The target is an ANTAR domain-containing protein from Streptomyces, or possibly one domain of it. Its binding site spans helices and loops, where leucine, tyrosine, histidine and threonine side chains lie among charged residues.

Target sequence: MEKTQLQRALSSRIVIEQAKGILAERWNATPDAAYDALRTYARARRLRISDCARHIIDQTLDTDEIPHV

Starting nanobody (VHH) sequence: QVQLVESGGGLVQAGDSLRLACAASGITENINIMGWFRQAPGKEREYIARISRSGSRTYYADSVKGRYTISRDNAKNTAYLQMNSLKPEDTANYYCAAADLRLPPYSPFGLSYWGQGTQVTVSS

In silico complex, binder last:
């Protein structure tokens, strides 16, 4: 595996962790609760979680659209 | 499978107002952030305003802040740009753009679809 492909795989995980942190802070929730809400949102819409996470970081997904506890 | 069509451009005098509309059609269920850009001849495209899906979050470039207002009507899948106190330097082609959550945000702004533009010309 080339270094570039490994870096992309790590970047996808980092992006998801960053999005979890953003949501947890914004919602005053645990990271696990934020992840569950993000995953549920993505699956209901047949979206990749990593794409949703990238949209959250790029501020192109309105996090008010994501139902959460 | 989304088309964005801008309207409302035209020729106006300095100090006038205009309202642009951007109508989204097609499979719009995952359209989220919508935004406006402008490009004057010989200049780079400028990101001038954006609005979140709910309308709760907005951004304006300093060049238009206080004079332009972005809004949207999700029932009509339409974003609006109210432009007040227009100046000759506001003369540009104005473009609408939108993020589709089904598409990876690999473009420079995460925006997936772009309209063809509507011309605004402000004479002194």
């Amino acid at each position: 595996m080339e270094k570039t492909q490994l870096q992309r795989a790590l970047s996808s995980r980092i992006v998801i962790e960053q999005a979890k942190g953003i949501l947890a802070e914004r919602w005053n929730a645990t990271p696990d609760a934020a992840y569950d809400a993000l995953r549920t949102y993505a699956r209901a819409r047949r979206l990749r979680i990593s794409d949703c996470a990238r949209h959250i970081i790029d501020q192109t997904l309105d996090t008010d659209e994501i139902p959460h506890v | 499978q989304v088309q964005l069509v801008e309207s409302g451009g035209g020729l106006v005098q300095a100090g006038d107002s205009l309202r642009l509309a951007c109508a989204a059609s097609g499979i719009t269920e995952n359209i989220n952030i919508m935004g406006w850009f402008r490009q004057a001849p010989g200049k780079e495209r400028e990101y001038i305003a954006r609005i979140s899906r709910s309308g709760s979050r907005t951004y304006y470039a300093d060049s238009v802040k206080g004079r332009y207002t972005i809004s949207r009507d999700n029932a009509k899948n339409t974003a609006y740009l109210q432009m007040n106190s227009l100046k000759p330097e506001d003369t540009a082609n104005y473009y609408c753009a939108a993020a589709d959550l089904r598409l990876p945000p690999y473009s420079p702004f995460g925006l997936s679809y772009w309209g063809q533009g509507t011309q605004v010309t402000v004479s002194s």

Numbering runs sequentially along each chain, without an antibody scheme. Initially, the binder's CDR1 meets target R45 and the T60–D62 loop, CDR2 faces the target's acidic D62, D64 and E65, and CDR3 lies across target L47, H55 and their neighbours.

All structures are computer models, and their binding outcomes are predicted rather than measured. Each trial changes the reference, the best design so far.

## Trial 1: I33F/L103Y

Owing to I33F/L103Y, the complex is predicted to strengthen. In CDR1, I33 touches only target T60, whereas F33 spreads across Q59, T60, L61 and D62. CDR3 position 103 keeps its backbone hydrogen bond to target H55. The ring's broader packing is a likely explanation, although neither change is tested alone. Both enter the reference.

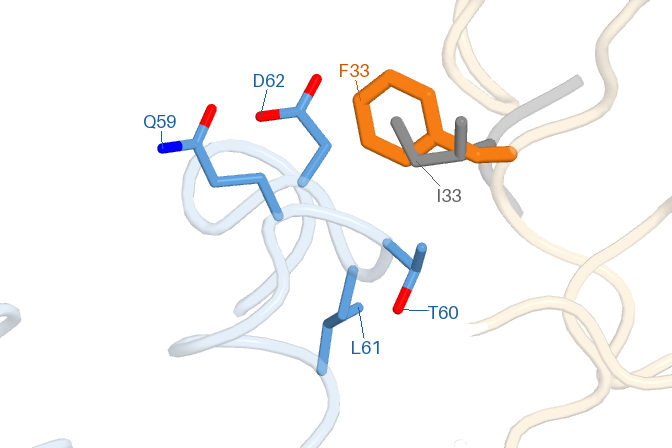
I33F beside target Q59, T60, L61 and D62, with the old side chain gray, the new one orange and target residues blue. Only one of the repeated predictions is pictured each time, with dashes for its possible hydrogen bonds; some don't hold up in repeat predictions, and the text doesn't count them.

## Trial 2: S52T/A99V

The modelled interface after S52T/A99V is much more stable. CDR2 position 52 still touches and hydrogen-bonds to target D62, and CDR3 position 99 still rests against target T60. These unchanged partners do not explain the gain, though the larger, branched side chains may fill space better. Both changes are carried forward.

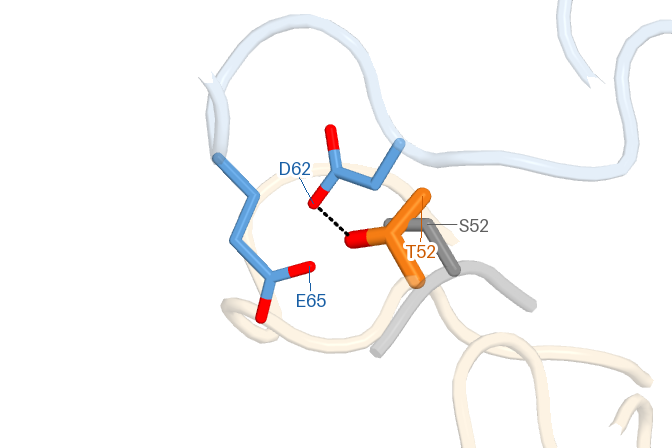
S52T beside target D62 and E65.

## Trial 3: F33L/Y103P

Think of F33L/Y103P as a large downgrade to predicted binding. Binder L33 retains target T60 but gives up Q59 and L61, while P103 loses the backbone hydrogen bond to target H55. Proline restricts the backbone and lacks an amide hydrogen, so a disturbed CDR3 may compound the reduced packing. The reference stands.

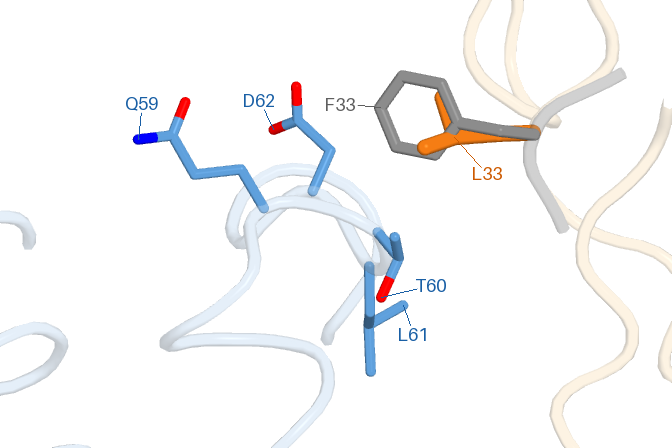
F33L beside target Q59, T60, L61 and D62.

## Trial 4: N30D/R53Q

With N30D/R53Q, the complex is predicted to weaken. In CDR1, D30 forms a salt bridge with target R45 in place of asparagine's hydrogen bonds. In CDR2, Q53 removes a positive charge near that arginine but trades a salt bridge with target E65 for a backbone hydrogen bond. The losses apparently outweigh the better charge match at R45, and neither change is kept.

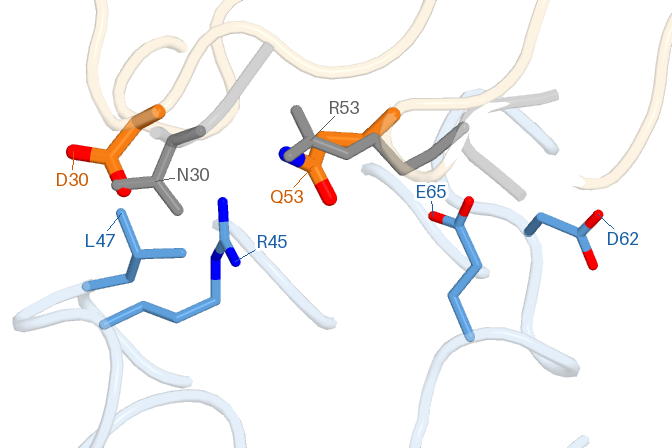
N30D/R53Q with target R45, L47, D62 and E65.

## Trial 5: L101H

The interface after L101H is expected to be less stable. In CDR3, L101 nestles among target Y41, L47, H55 and L61. Histidine gains a hydrogen bond to the target's T60 backbone but loses Y41. This largely nonpolar patch seems to suit leucine better than a polar ring, and L101 stays.

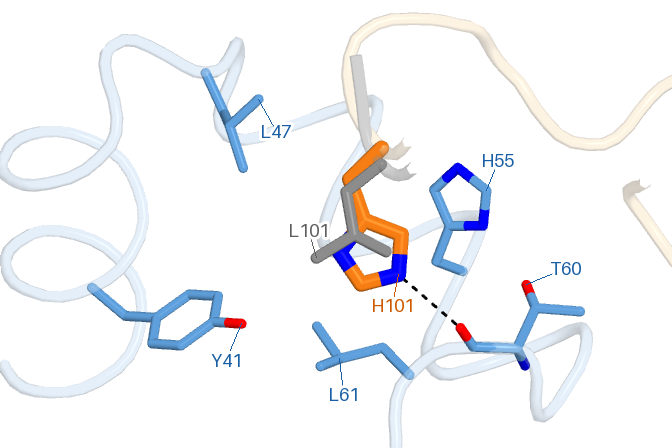
L101H among target Y41, L47, H55, T60 and L61.

## Trial 6: L101R/P104V

L101R/P104V amounts to a major downgrade in predicted binding. In the reference, L101 occupies the nonpolar patch and P104 touches target D51. The variant cannot be placed reliably, so its contacts are unknown. Burying arginine's charge or losing proline's rigidity could each be costly. The pair is discarded.

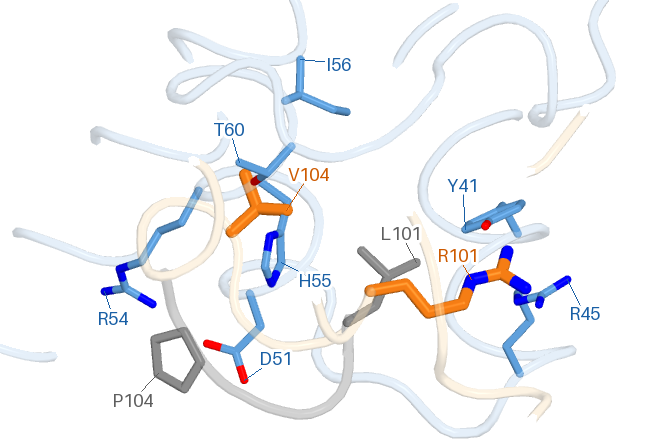
L101R/P104V laid onto the reference pose, near target Y41, R45, D51, R54 and H55.

## Trial 7: R102T

With R102T, the complex is predicted to hold about as before. Both side chains at this CDR3 position lean on target L47, suggesting that the contact needs neither arginine's length nor its charge. The reference keeps R102.

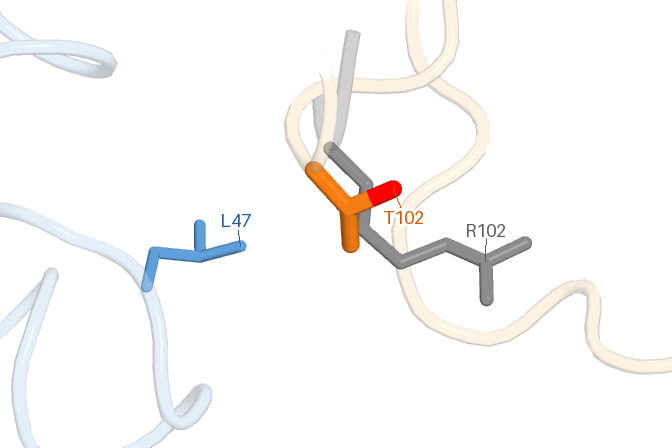
R102T beside target L47.

## Trial 8: Y103L/P105K

The computed interface after Y103L/P105K is far less stable. In the reference, Y103 bonds through its backbone to target H55, and P105 lies against target R54, H55 and D58. No dependable arrangement emerges for the variant. Leucine at 103 supports the same bond in the starting design, so suspicion falls on the flexible, positive lysine near R54, but its effect is not isolated. Neither change is adopted.

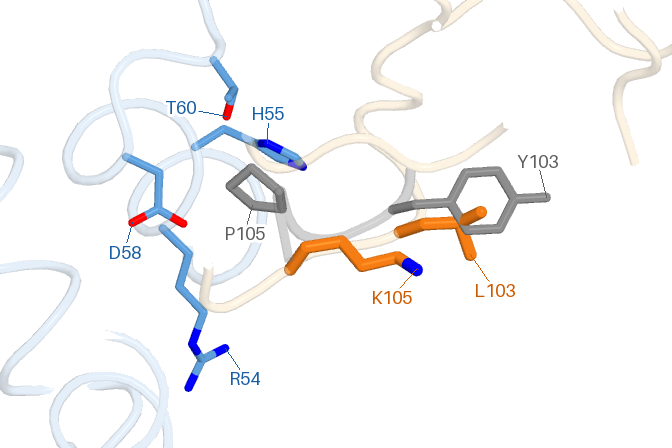
Y103L/P105K with target R54, H55, D58 and T60.

## Trial 9: T52V/L101Y

Think of T52V/L101Y as a severe downgrade to expected binding. Valine lacks the hydroxyl that T52 can offer target D62, and tyrosine may be too bulky for the space L101 fills. These remain inferences, because the variant's position on the target is uncertain. The reference is unchanged.

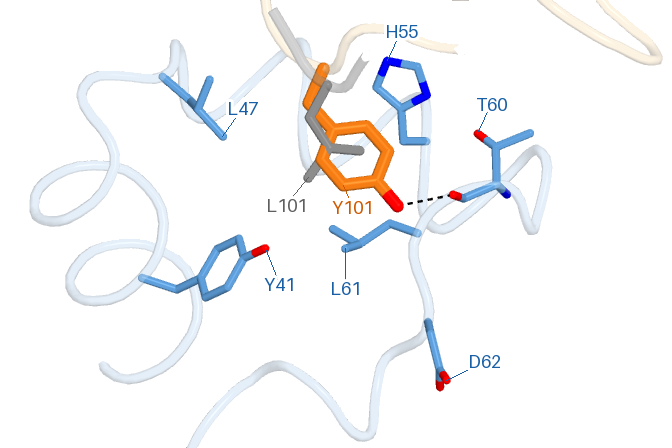
L101Y among target Y41, L47, H55, T60, L61 and D62.

## Trial 10: P105S

Owing to P105S, the modelled complex weakens. Serine still touches target H55 and D58, and adds hydrogen bonds to D58 and the R54 backbone. However, packing against R54 disappears, as does the contact between binder P104 and target D51. Proline's shape and rigidity appear to be worth more here than extra hydrogen bonds, and it is retained.

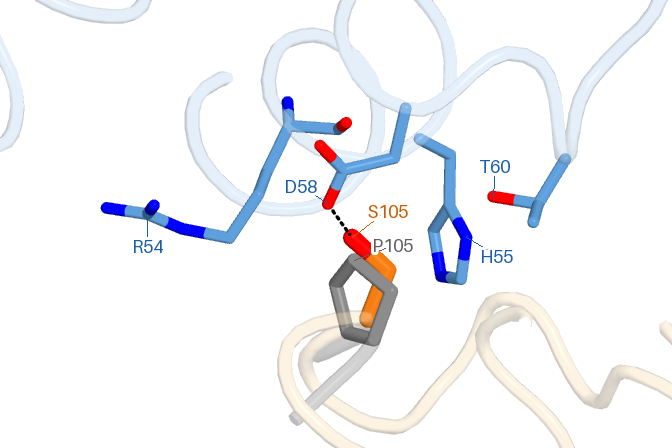
P105S beside target R54, H55, D58 and T60.

## Trial 11: Y106L

The interface after Y106L is predicted to be about as stable as before. Neither residue at this CDR3 position makes lasting contact with the target, which probably explains the tolerance. Y106 remains. The hydrogen bond from binder T52 to target D62 vanishes here, as it does with R102T, so that bond alone seems dispensable.

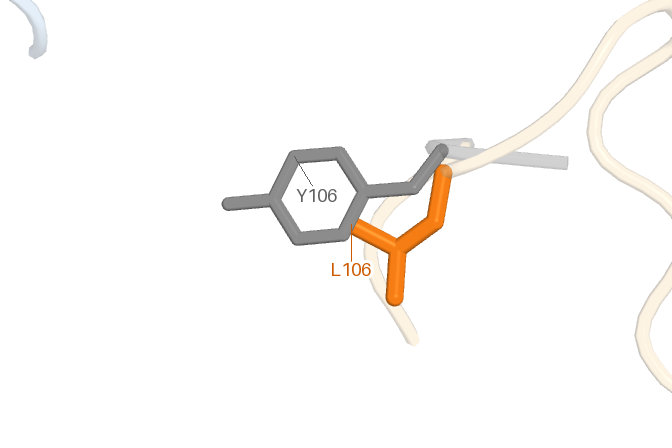
Y106L, with no target residue close enough to draw.

## Trial 12: T52K/F109Q

T52K/F109Q is a large downgrade to computed binding. Binder K52 replaces a hydrogen bond to target D62 with a salt bridge, while CDR3 position 109 only grazes target T60 before and after. Binder F33 also loses target L61. Lysine may fit poorly despite its complementary charge, or F109 may help support the binder's loops. Both changes are dropped.

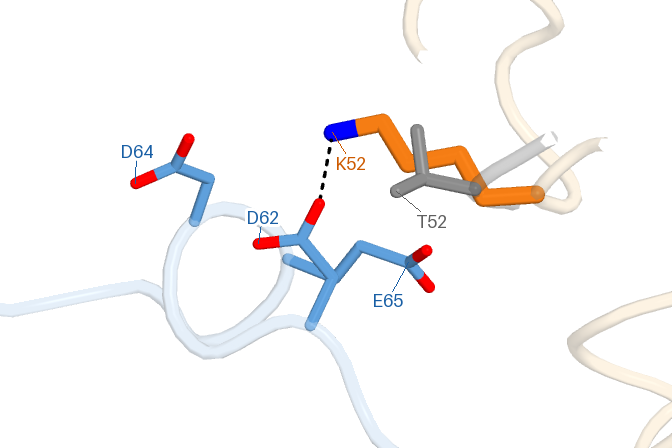
T52K beside target D62, D64 and E65.

## Trial 13: V99H/L101Y

With V99H/L101Y, the complex is expected to weaken sharply. The reference sets V99 against target T60 and L101 in the adjoining nonpolar patch. Larger, more polar rings could crowd this region, but the variant yields no trustworthy binding geometry to confirm that. The reference stands.

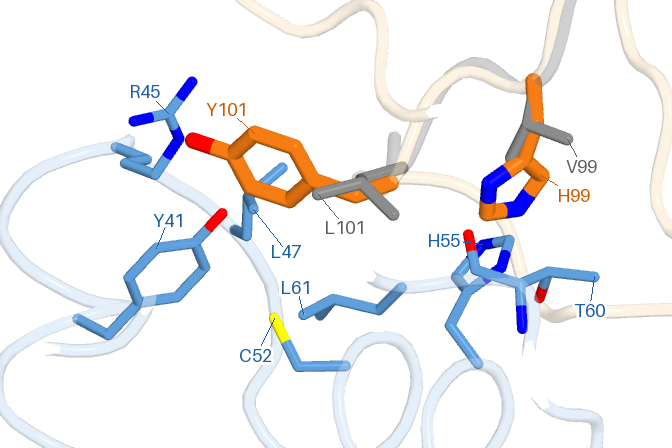
V99H/L101Y laid onto the reference pose, near target Y41, L47, H55, T60 and L61.

## Trial 14: N32G

The interface after N32G is predicted to be more stable. In CDR1, N32 touches target L61 and hydrogen-bonds to E65 and the D62 backbone, and glycine keeps none of these contacts. Instead, binder T52, S54 and S56 gain hydrogen bonds to target E65, while the T52 bond to D62 and R53's packing against E65 lapse. Removing the side chain plausibly frees the glutamate for CDR2's hydroxyls. G32 joins the reference.

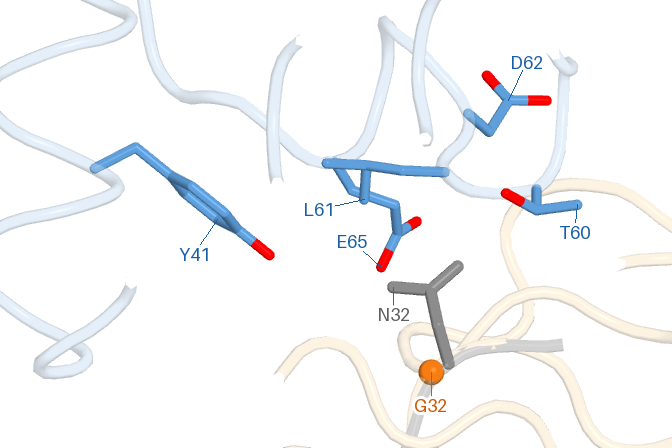
N32G with target Y41, T60, L61, D62 and E65.

## Trial 15: F33P/T52S

Think of F33P/T52S as a downgrade to predicted binding. Binder P33 keeps target T60 but loses L61, and S52 only brushes target D62 and E65. The hydrogen bonds to E65 gained with N32G disappear. Both smaller side chains may loosen the fit, despite new CDR3 contacts with target R54 and H55. Neither is kept.

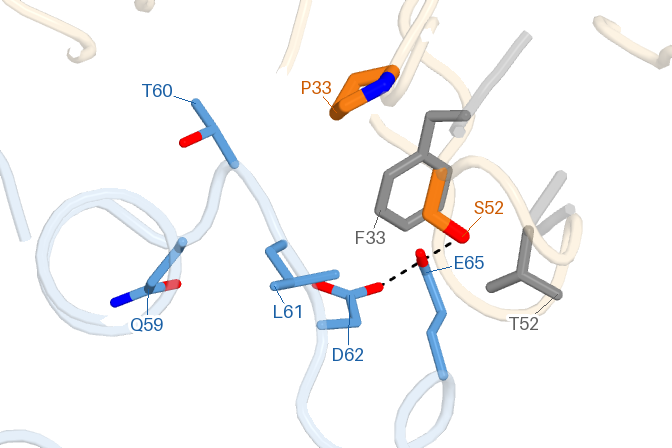
F33P/T52S with target Q59, T60, L61, D62 and E65.

## Trial 16: Y103H/P105W

Owing to Y103H/P105W, the complex is predicted to weaken greatly. In the reference, both positions meet the target helix around H55, but the variant's placement is too uncertain to assign contacts. Tryptophan may be too large for proline's seat, although histidine could also contribute. The pair is set aside.

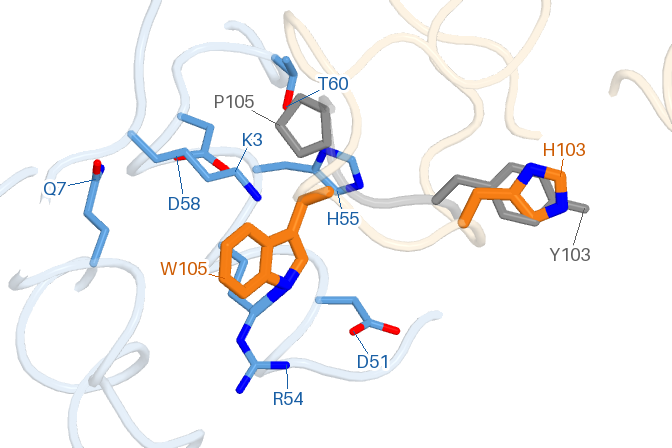
Y103H/P105W with target residues including D51, R54, H55 and D58.

## The resulting design

The best design carries N32G/I33F/S52T/A99V/L103Y. Its interface is modelled with confidence, and it is predicted to bind far better than the starting nanobody.

Final sequence: QVQLVESGGGLVQAGDSLRLACAASGITENIGFMGWFRQAPGKEREYIARITRSGSRTYYADSVKGRYTISRDNAKNTAYLQMNSLKPEDTANYYCAAVDLRYPPYSPFGLSYWGQGTQVTVSS

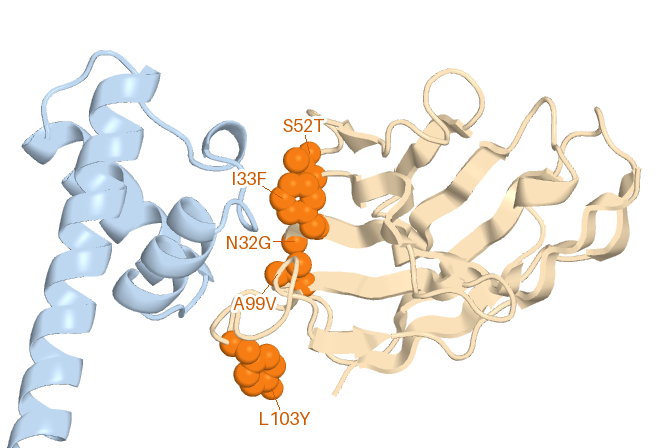
The whole final complex, with the target pale blue, the binder pale orange and side chains that differ from the start as orange spheres.

The predictions favor compact nonpolar residues in CDR3: leucine at 101 against target L47, H55 and L61, and prolines at 104 and 105 along the target helix from D51 to D58. Single changes support L101 and P105 most directly. Binder position 103 holds target H55 through its backbone, while 102 and 106 tolerate the replacements tried.

In CDR1, the predictions favor glycine at 32 and phenylalanine at 33, the latter covering target T60 and L61. In CDR2, small hydroxyl side chains at 52, 54 and 56 suit target E65, and binder R57 pairs with target D62 and D64. Support for F33, T52, V99 and Y103 comes only from paired changes.

The models argue against polar or bulky residues at binder positions 99 and 101, against replacing P105, and against giving up a close fit merely to add a hydrogen bond or salt bridge.